The target is the FAD assembly factor SdhE from Hyphomicrobiales.

Target sequence: MTGLNRTSDGLDSRRKRILFRSWHRGTKEMDLLLGGYVEARIGDLEDAELDRLEHLMDAADADLLDWLTGRKPVPTEYDTDIFHAVSDFHNRDQTTN

Starting binder: QSEREKELIKLGLEGIQYYNDYKSGKISEKEAKNFFKSYEDEIMFRAYHYAYIYLKENGLSKKQLKEFLDAFELYLLANQ

In silico complex, binder last:
């Protein structure tokens, strides 16, 4: 699952940057996790949600993975609807297929 | 499929070359942006995606990564 399943059709530059960077963070786990979520939602997220997503994406991959796996509690700064949506997407993606 | 991916990889690598030519002064910023505008946006976006995967599979250096990301940003600016 290394390909881009969604086209950039109708996405502005901000959304294209977010989509591309979500797939190319530098670790396979984070590429798949964030890339999958962003690919599914990037067309539907509103500006305020994009703000929270971009903020979350500024966190280091190791920290994000620790929070998403429950090794460490998510800091208040990142404890947002977007974080929980990514966490929920990650949990569902790990079930079957 | 494989043919489309090869064409997209080649296009994305070409886009990076246009950025490098601009950076070195061989072409203007406008000329580099015109290259990106000459293709449908979806095609160019996917070209960068597949070129990145190709470079990563073939030992992407830190220099290549920086060049790629800078070229990608120039492509994004061309479509604003």
């Amino acid at each position: 699952m290394t390909g881009l399943n969604r086209t950039s059709d109708g996405l502005d530059s901000r959304r294209k940057r977010i989509l591309f960077r979500s797939w190319h963070r530098g670790t396979k786990e984070m590429d798949l996790l964030l890339g999958g979520y962003v690919e599914a939602r990037i067309g539907d997220l509103e500006d305020a949600e994009l703000d929270r997503l971009e903020h979350l994406m500024d966190a280091a991959d190791a920290d994000l993975l620790d929070w998403l796996t429950g090794r460490k509690p998510v800091p208040t700064e990142y404890d947002t609807d977007i974080f929980h949506a990514v966490s929920d997407f990650h949990n569902r993606d790990q079930t079957t297929n | 499929q494989s043919e489309r991916e090869k064409e997209l990889i080649k296009l994305g690598l070409e886009g990076i070359q246009y950025y490098n030519d601009y950076k070195s002064g061989k072409i203007s910023e406008k000329e580099a942006k015109n290259f990106f505008k000459s293709y449908e946006d979806e095609i160019m976006f996917r070209a960068y995606h597949y070129a990145y995967i190709y470079l990563k599979e073939n030992g992407l250096s830190k220099k290549q990564l920086k060049e790629f990301l800078d070229a990608f940003e120039l492509y994004l600016l061309a479509n604003q």

All structures and effects on binding described here come from computational prediction, and none has been measured in a laboratory.

The first variant puts His49Tyr into the binder's third helix, and predicted affinity is lower. The histidine rests against the target's Leu4 and hydrogen bonds to its His24, whereas the tyrosine version cannot be placed reliably on the target. The longer side chain may be unable to reproduce that bonding geometry. The starting design remains the current lead.

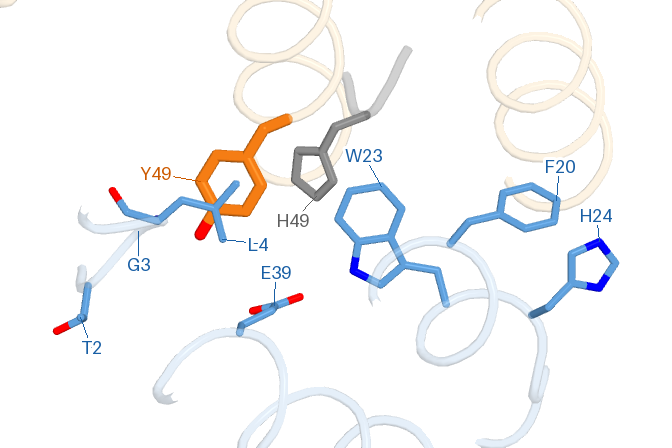
His49Tyr near the target's Leu4, Phe20 and His24, with the old side chain in gray, the new one in orange and target residues in blue. Only one of the repeated predictions is pictured each time, with dashes for its possible hydrogen bonds; the text counts only contacts that most of the models share.

Glu42Asn, earlier in the same helix, is predicted to bind better. The glutamate touches the target's Thr7 but sits close to its negatively charged Asp9. Asparagine keeps the Thr7 contact and adds a hydrogen bond to the backbone of target Ser8, while binder Tyr52 gains one to the backbone of target Gly26. The new bonds, relief from charge repulsion, or both could explain the gain. This variant becomes the current lead.

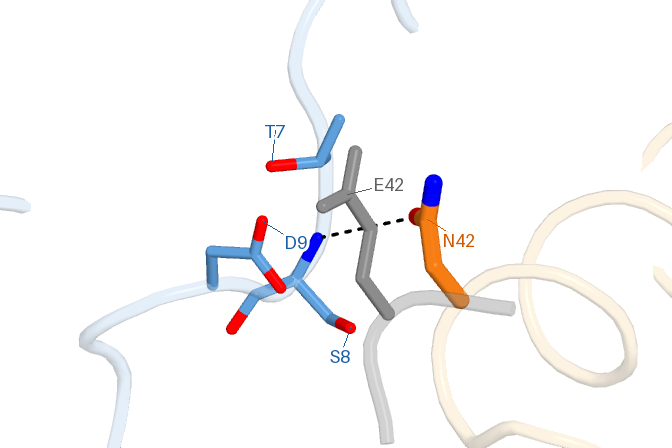
Glu42Asn beside the target's Thr7, Ser8 and Asp9.

With Phe72Ile in the fourth helix, the design is expected to be a much weaker binder. The original ring lies against the target's Phe20, and with isoleucine no dependable bound structure emerges. Both side chains are hydrophobic, so the reach or flat face of the ring probably matters.

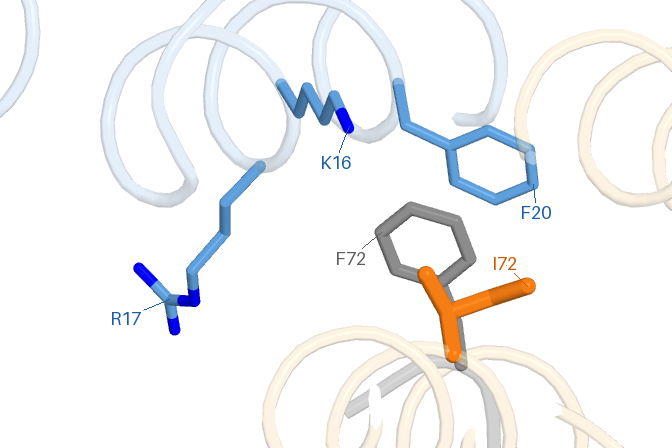
Phe72Ile with the target's Lys16, Arg17 and Phe20.

His49Ser + Leu69Tyr is computed to be unfavorable. In the current lead, binder His49 hydrogen bonds to the target's His24 and to the backbone of its Thr2 and Gly3, while binder Leu69 leans on target Phe20. The variant's placement is uncertain. Serine may be too short to bridge those partners, or tyrosine too bulky, but the effects cannot be separated.

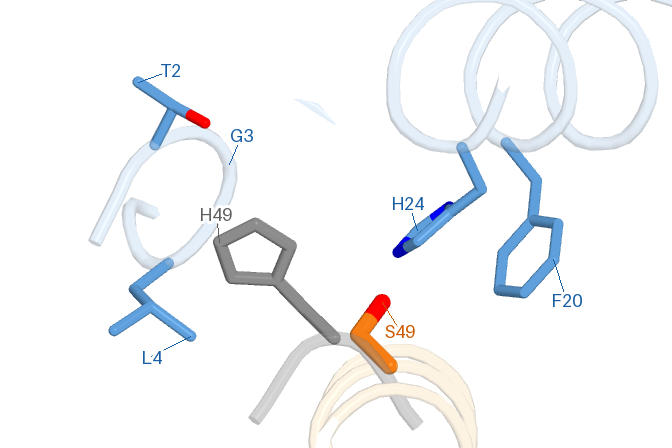
His49Ser among the target's Thr2, Gly3, Leu4, Phe20 and His24.

For Tyr52Arg + Glu73Arg, predicted affinity is far lower. Binder Tyr52 lies against the target's His24 and hydrogen bonds to its Asp31 and Gly26 backbone. Binder Glu73 forms salt bridges with target Arg17 and Arg21. The variant yields no convincing complex, plausibly because a positive charge now faces those arginines, because the tyrosine's fit is lost, or both.

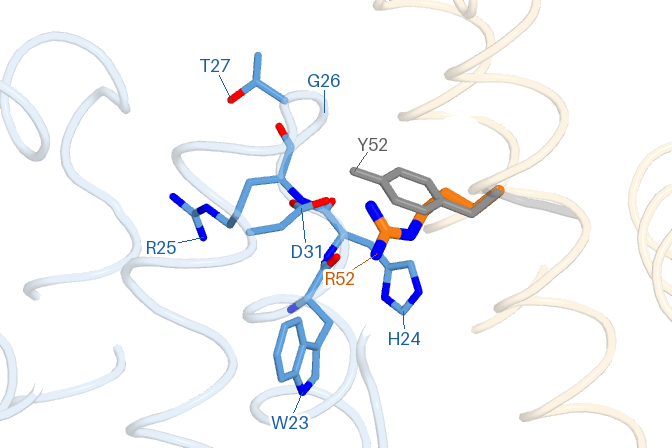
Tyr52Arg, with the variant laid onto the earlier design's pose, near the target's His24, Gly26 and Asp31.

Asn42Gln + Glu73Tyr is predicted to be very harmful. The first swap lengthens the amide that reaches the target's Ser8 backbone, and the second removes the charge that pairs with its Arg17 and Arg21. The new arrangement is too uncertain to read contacts from. Losing the salt bridges is a reasonable suspect, though neither replacement of binder Glu73 comes alone.

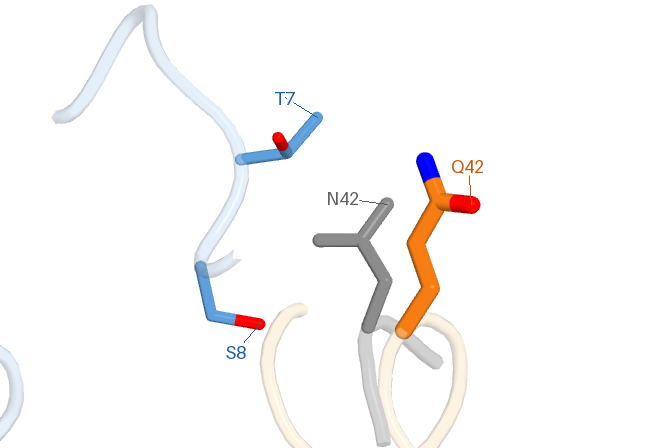
Asn42Gln, with the variant overlaid on the earlier design's pose, beside the target's Thr7 and Ser8.

The variant Phe45His + Lys56Trp is predicted to bind worse. Binder Phe45 nestles among the target's Leu4, Ser8, Leu19 and Phe20, and the smaller, more polar histidine retains only Phe20. At binder position 56, a salt bridge to target Asp31 gives way to tryptophan resting on target Lys28. Thinner hydrophobic packing at 45 is a likely cost, although either swap could contribute.

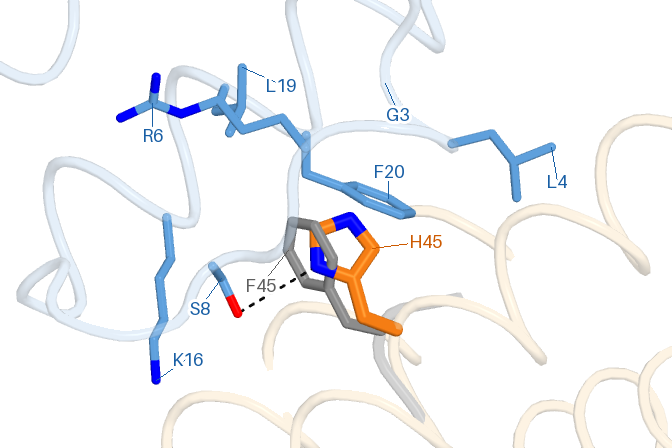
Phe45His amid the target's Leu4, Ser8, Leu19 and Phe20.

Tyr52Gln on its own is computed to be strongly unfavorable. The tyrosine combines packing against the target's His24 with hydrogen bonds to its Gly26 and Asp31, and the glutamine variant has no well-defined binding mode. Glutamine can also hydrogen bond, which suggests that this site needs the rigid ring as well as a polar tip.

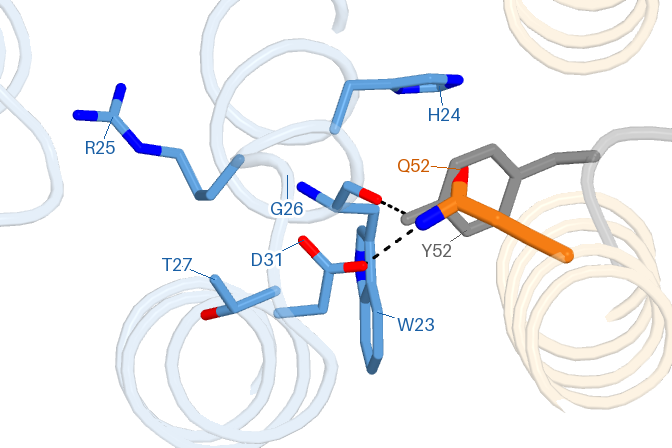
Tyr52Gln facing the target's Trp23 to Thr27 stretch and Asp31.

Arg46Lys + Leu69Gln is expected to make a weaker binder. Binder Arg46 hydrogen bonds to the backbone of target Leu4, while lysine finds no lasting partner despite having the same charge. Glutamine at 69 trades leucine's contact with the target's Phe20 for a hydrogen bond to its His24 backbone. That bond apparently does not repay the combined losses.

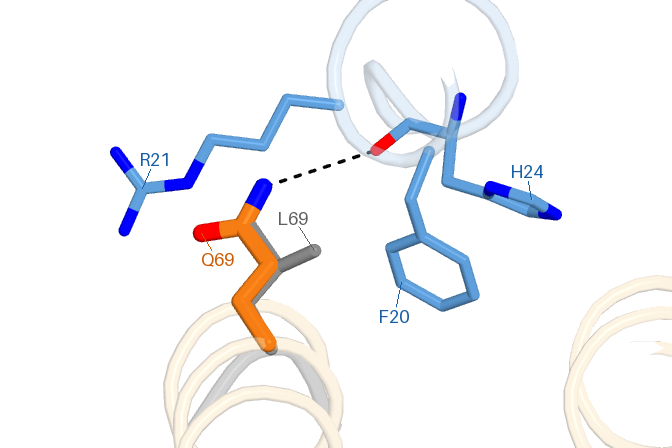
Leu69Gln next to the target's Phe20, Arg21 and His24.

With Ile53Ala + Lys56Met, both in the third helix, predicted affinity is much higher. The isoleucine only grazes the target's Thr2, and alanine makes no consistent contact here. Methionine gives up lysine's salt bridge to target Asp31 and settles against the target's loop at Gly26 and Thr27. A flexible nonpolar chain covering that loop may be worth more than the ion pair, although trimming position 53 could also help. Both swaps carry forward into the current lead.

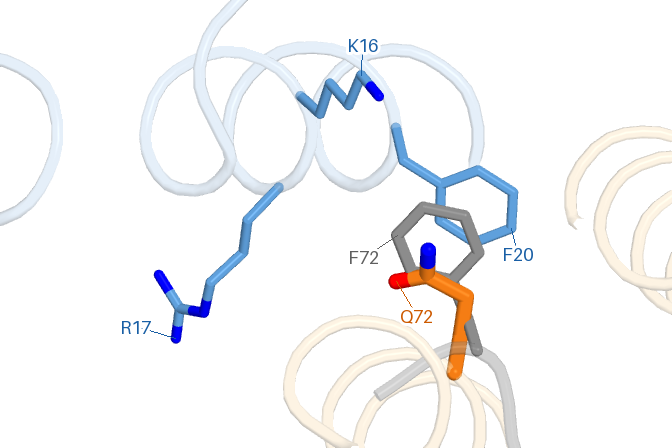
Phe72Gln with the target's Lys16, Arg17 and Phe20.

That pair of swaps is tried just after Phe72Gln, which is made from the Glu42Asn design and is predicted to bind far worse than it. The phenylalanine lies against the target's Phe20, whereas the glutamine variant gives no trustworthy complex. A flexible polar amide is probably a poor partner for that ring, so the current lead keeps Phe72 along with Ala53 and Met56.

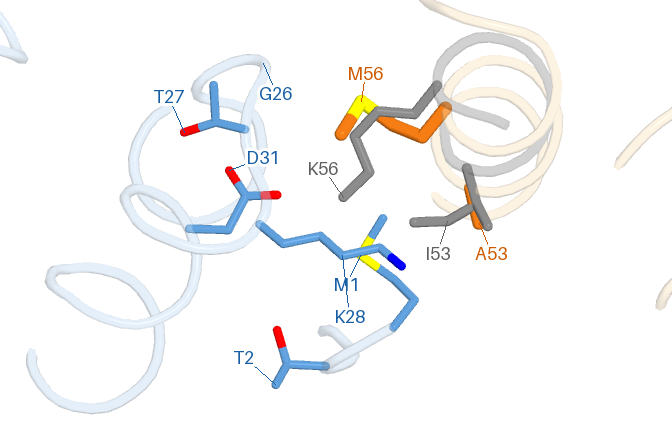
Ile53Ala + Lys56Met near the target's Met1, Thr2, Gly26, Thr27 and Asp31.

Asn42Glu + Tyr48Phe is predicted to be helpful, and it becomes the current lead. Glutamate is again close to the target's Asp9, but now hydrogen bonds to both the side chain and backbone of its Ser8. Phenylalanine at 48 keeps tyrosine's contact with target Phe20 without the hydroxyl, and binder Arg46 gains a bond to the backbone of target Arg6. Since the opposite swap at 42 is also favored in its own background, engaging Ser8 may matter more than charge, or the benefit may come from position 48.

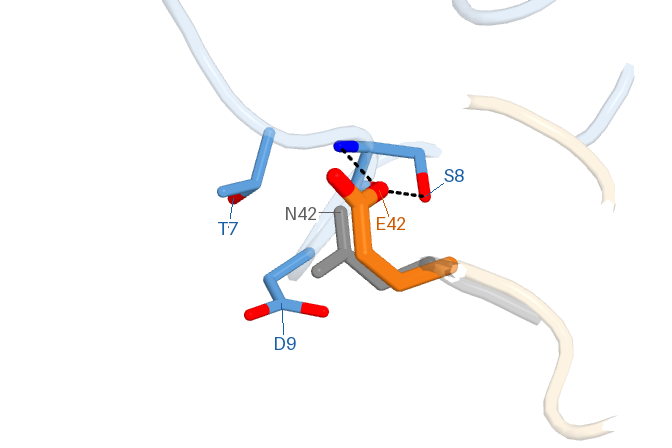
Asn42Glu beside the target's Thr7, Ser8 and Asp9.

Glu42Asn + Phe48Ile is computed to be highly unfavorable. This time asparagine merely brushes the target's Thr7, Ser8 and Asp9, without the bonds to Ser8. Isoleucine still meets target Phe20, but binder Arg46 and His49 lose backbone bonds to target Arg6 and Gly3, respectively. Asparagine serves well in earlier designs, so removing the ring at 48 may be what loosens this region.

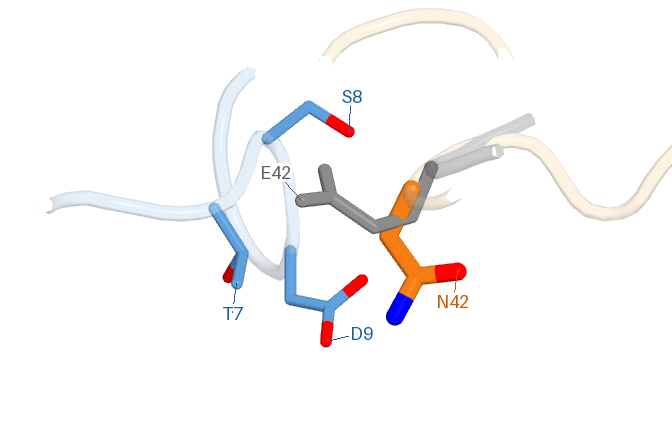
Glu42Asn alongside the target's Thr7, Ser8 and Asp9.

The design carrying Tyr50Thr + Leu65Glu is expected to be a far weaker binder. Binder Tyr50 touches the target's Met1 and binder Leu65 its Gly26, while neither replacement holds on to the target. The bonds from binder Glu42 to target Ser8 also disappear, as does the contact between binder Phe48 and target Phe20. One or both original residues may help keep the helices seated.

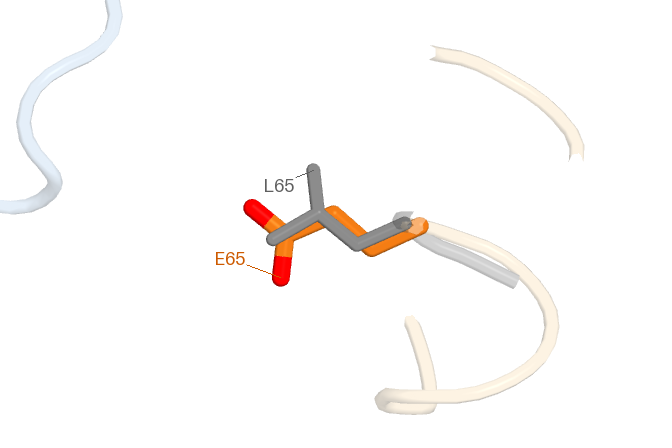
Leu65Glu, with the old binder laid onto the new pose and no target residue near enough to draw.

For Phe72Asn, predicted affinity is much lower. Asparagine still touches the target's Phe20, but binder Arg46, on the neighboring helix, loses its hold on target Leu4 and Arg6. Simply reaching Phe20 seems insufficient, and a broad ring here may support the alignment of the wider interface.

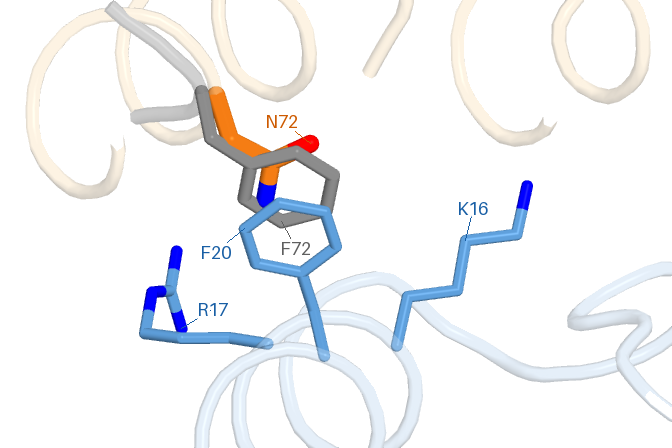
Phe72Asn near the target's Lys16, Arg17 and Phe20.

Phe72Trp is predicted to be harmless, with binding about unchanged. Tryptophan preserves the contact with the target's Phe20, while hydrogen bonding to target Ser8 shifts from binder Glu42 to binder Asp41. Set beside isoleucine, glutamine and asparagine, this points to a preference for an aromatic side chain at 72. The larger ring brings no clear advantage, so the current lead keeps phenylalanine.

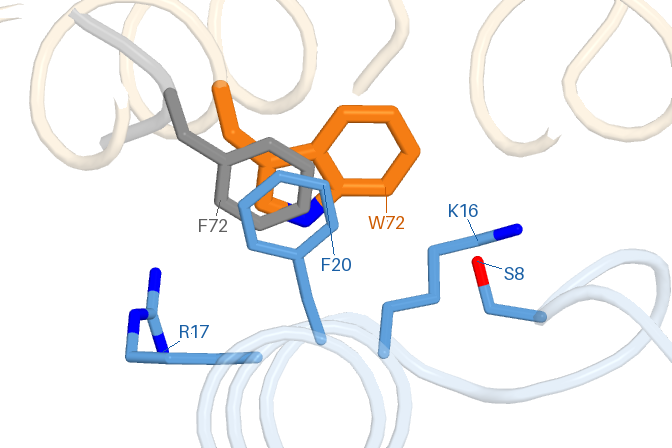
Phe72Trp with the target's Ser8, Lys16, Arg17 and Phe20.

Leu69Val, in the fourth helix, is predicted to bind worse. Leucine reaches the target's Phe20, whereas valine only skims its Arg21. The side chain stays hydrophobic, so the likely problem is that it is now too short to cover the ring.

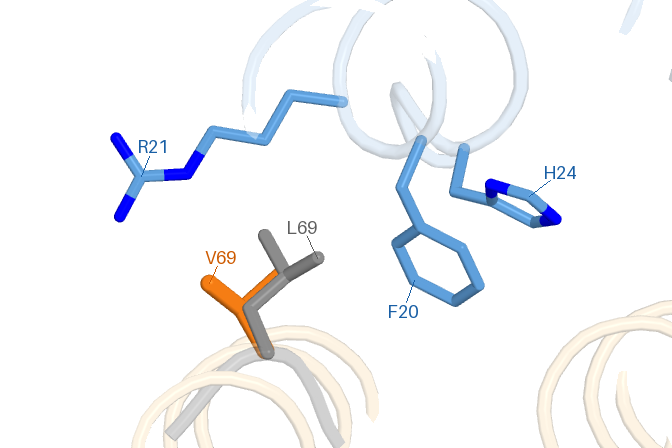
Leu69Val beside the target's Phe20, Arg21 and His24.

Together, Phe45His + Phe72Trp are predicted to be very harmful. Both phenylalanines contact the target's Phe20 in the current lead, and the one at 45 also meets its Leu4 and Ser8. The variant has no reliably modelled position on the target. Because Phe72Trp alone is tolerated, suspicion falls on the histidine or on the way the swaps combine.

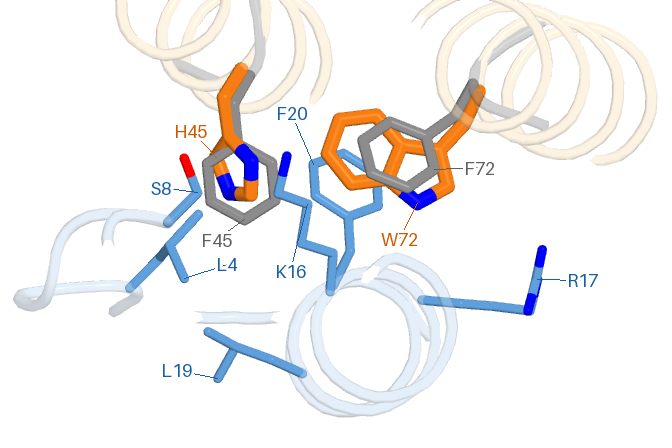
Phe45His + Phe72Trp, with the variant laid onto the earlier design's pose, among the target's Leu4, Ser8, Leu19 and Phe20.

Phe45Leu + Tyr52Asp gives a far lower predicted affinity. It removes one ring from the target's Leu4 and Phe20 and another from its His24 and Gly26, and no credible complex results. Aspartate would also bring a negative charge toward target Asp31, where tyrosine supplies a hydrogen bond. Whether leucine alone would be tolerated at 45 remains open.

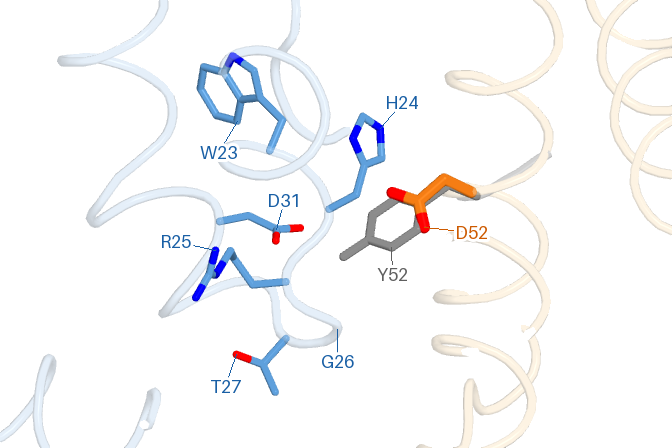
Tyr52Asp, with the variant overlaid on the earlier design's pose, near the target's His24, Gly26 and Asp31.

The best design overall is the starting binder with Tyr48Phe + Ile53Ala + Lys56Met, position 42 having returned to glutamate. It is predicted to bind far better than the start, and its interface is modelled with confidence.

Final sequence: QSEREKELIKLGLEGIQYYNDYKSGKISEKEAKNFFKSYEDEIMFRAFHYAYAYLMENGLSKKQLKEFLDAFELYLLANQ

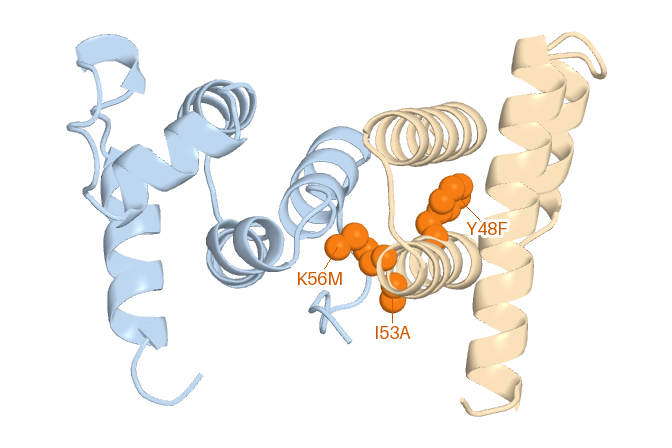
The whole final complex, with the target in pale blue, the binder in pale orange and side chains that differ from the start as orange spheres.

The predictions favor a binder that surrounds the target's Phe20 with hydrophobic side chains, here Phe45, Phe48, Phe68, Leu69 and Phe72. The clearest preferences are an aromatic ring at 72 and leucine's reach at 69. Around target His24, they favor rings that both pack and hydrogen bond: binder His49 links it to the target's N-terminal backbone, and binder Tyr52 bonds to target Gly26 and Asp31. Methionine at 56, paired with alanine at 53, suits the adjoining target loop.

Among the polar contacts, the favored design sets its Asp41 opposite target Lys16 and its Glu73 opposite target Arg17 and Arg21. Its Arg46 bonds to the target's N-terminal backbone, and position 42 appears to do best when it can hydrogen bond to target Ser8.

The predictions argue most directly against nonaromatic residues at binder position 72, valine at 69, tyrosine at 49 and glutamine at 52. On the less certain evidence of paired swaps, they also disfavor histidine at 45, isoleucine at 48, losing the acid at 73, and giving up the packing at 50 and 65.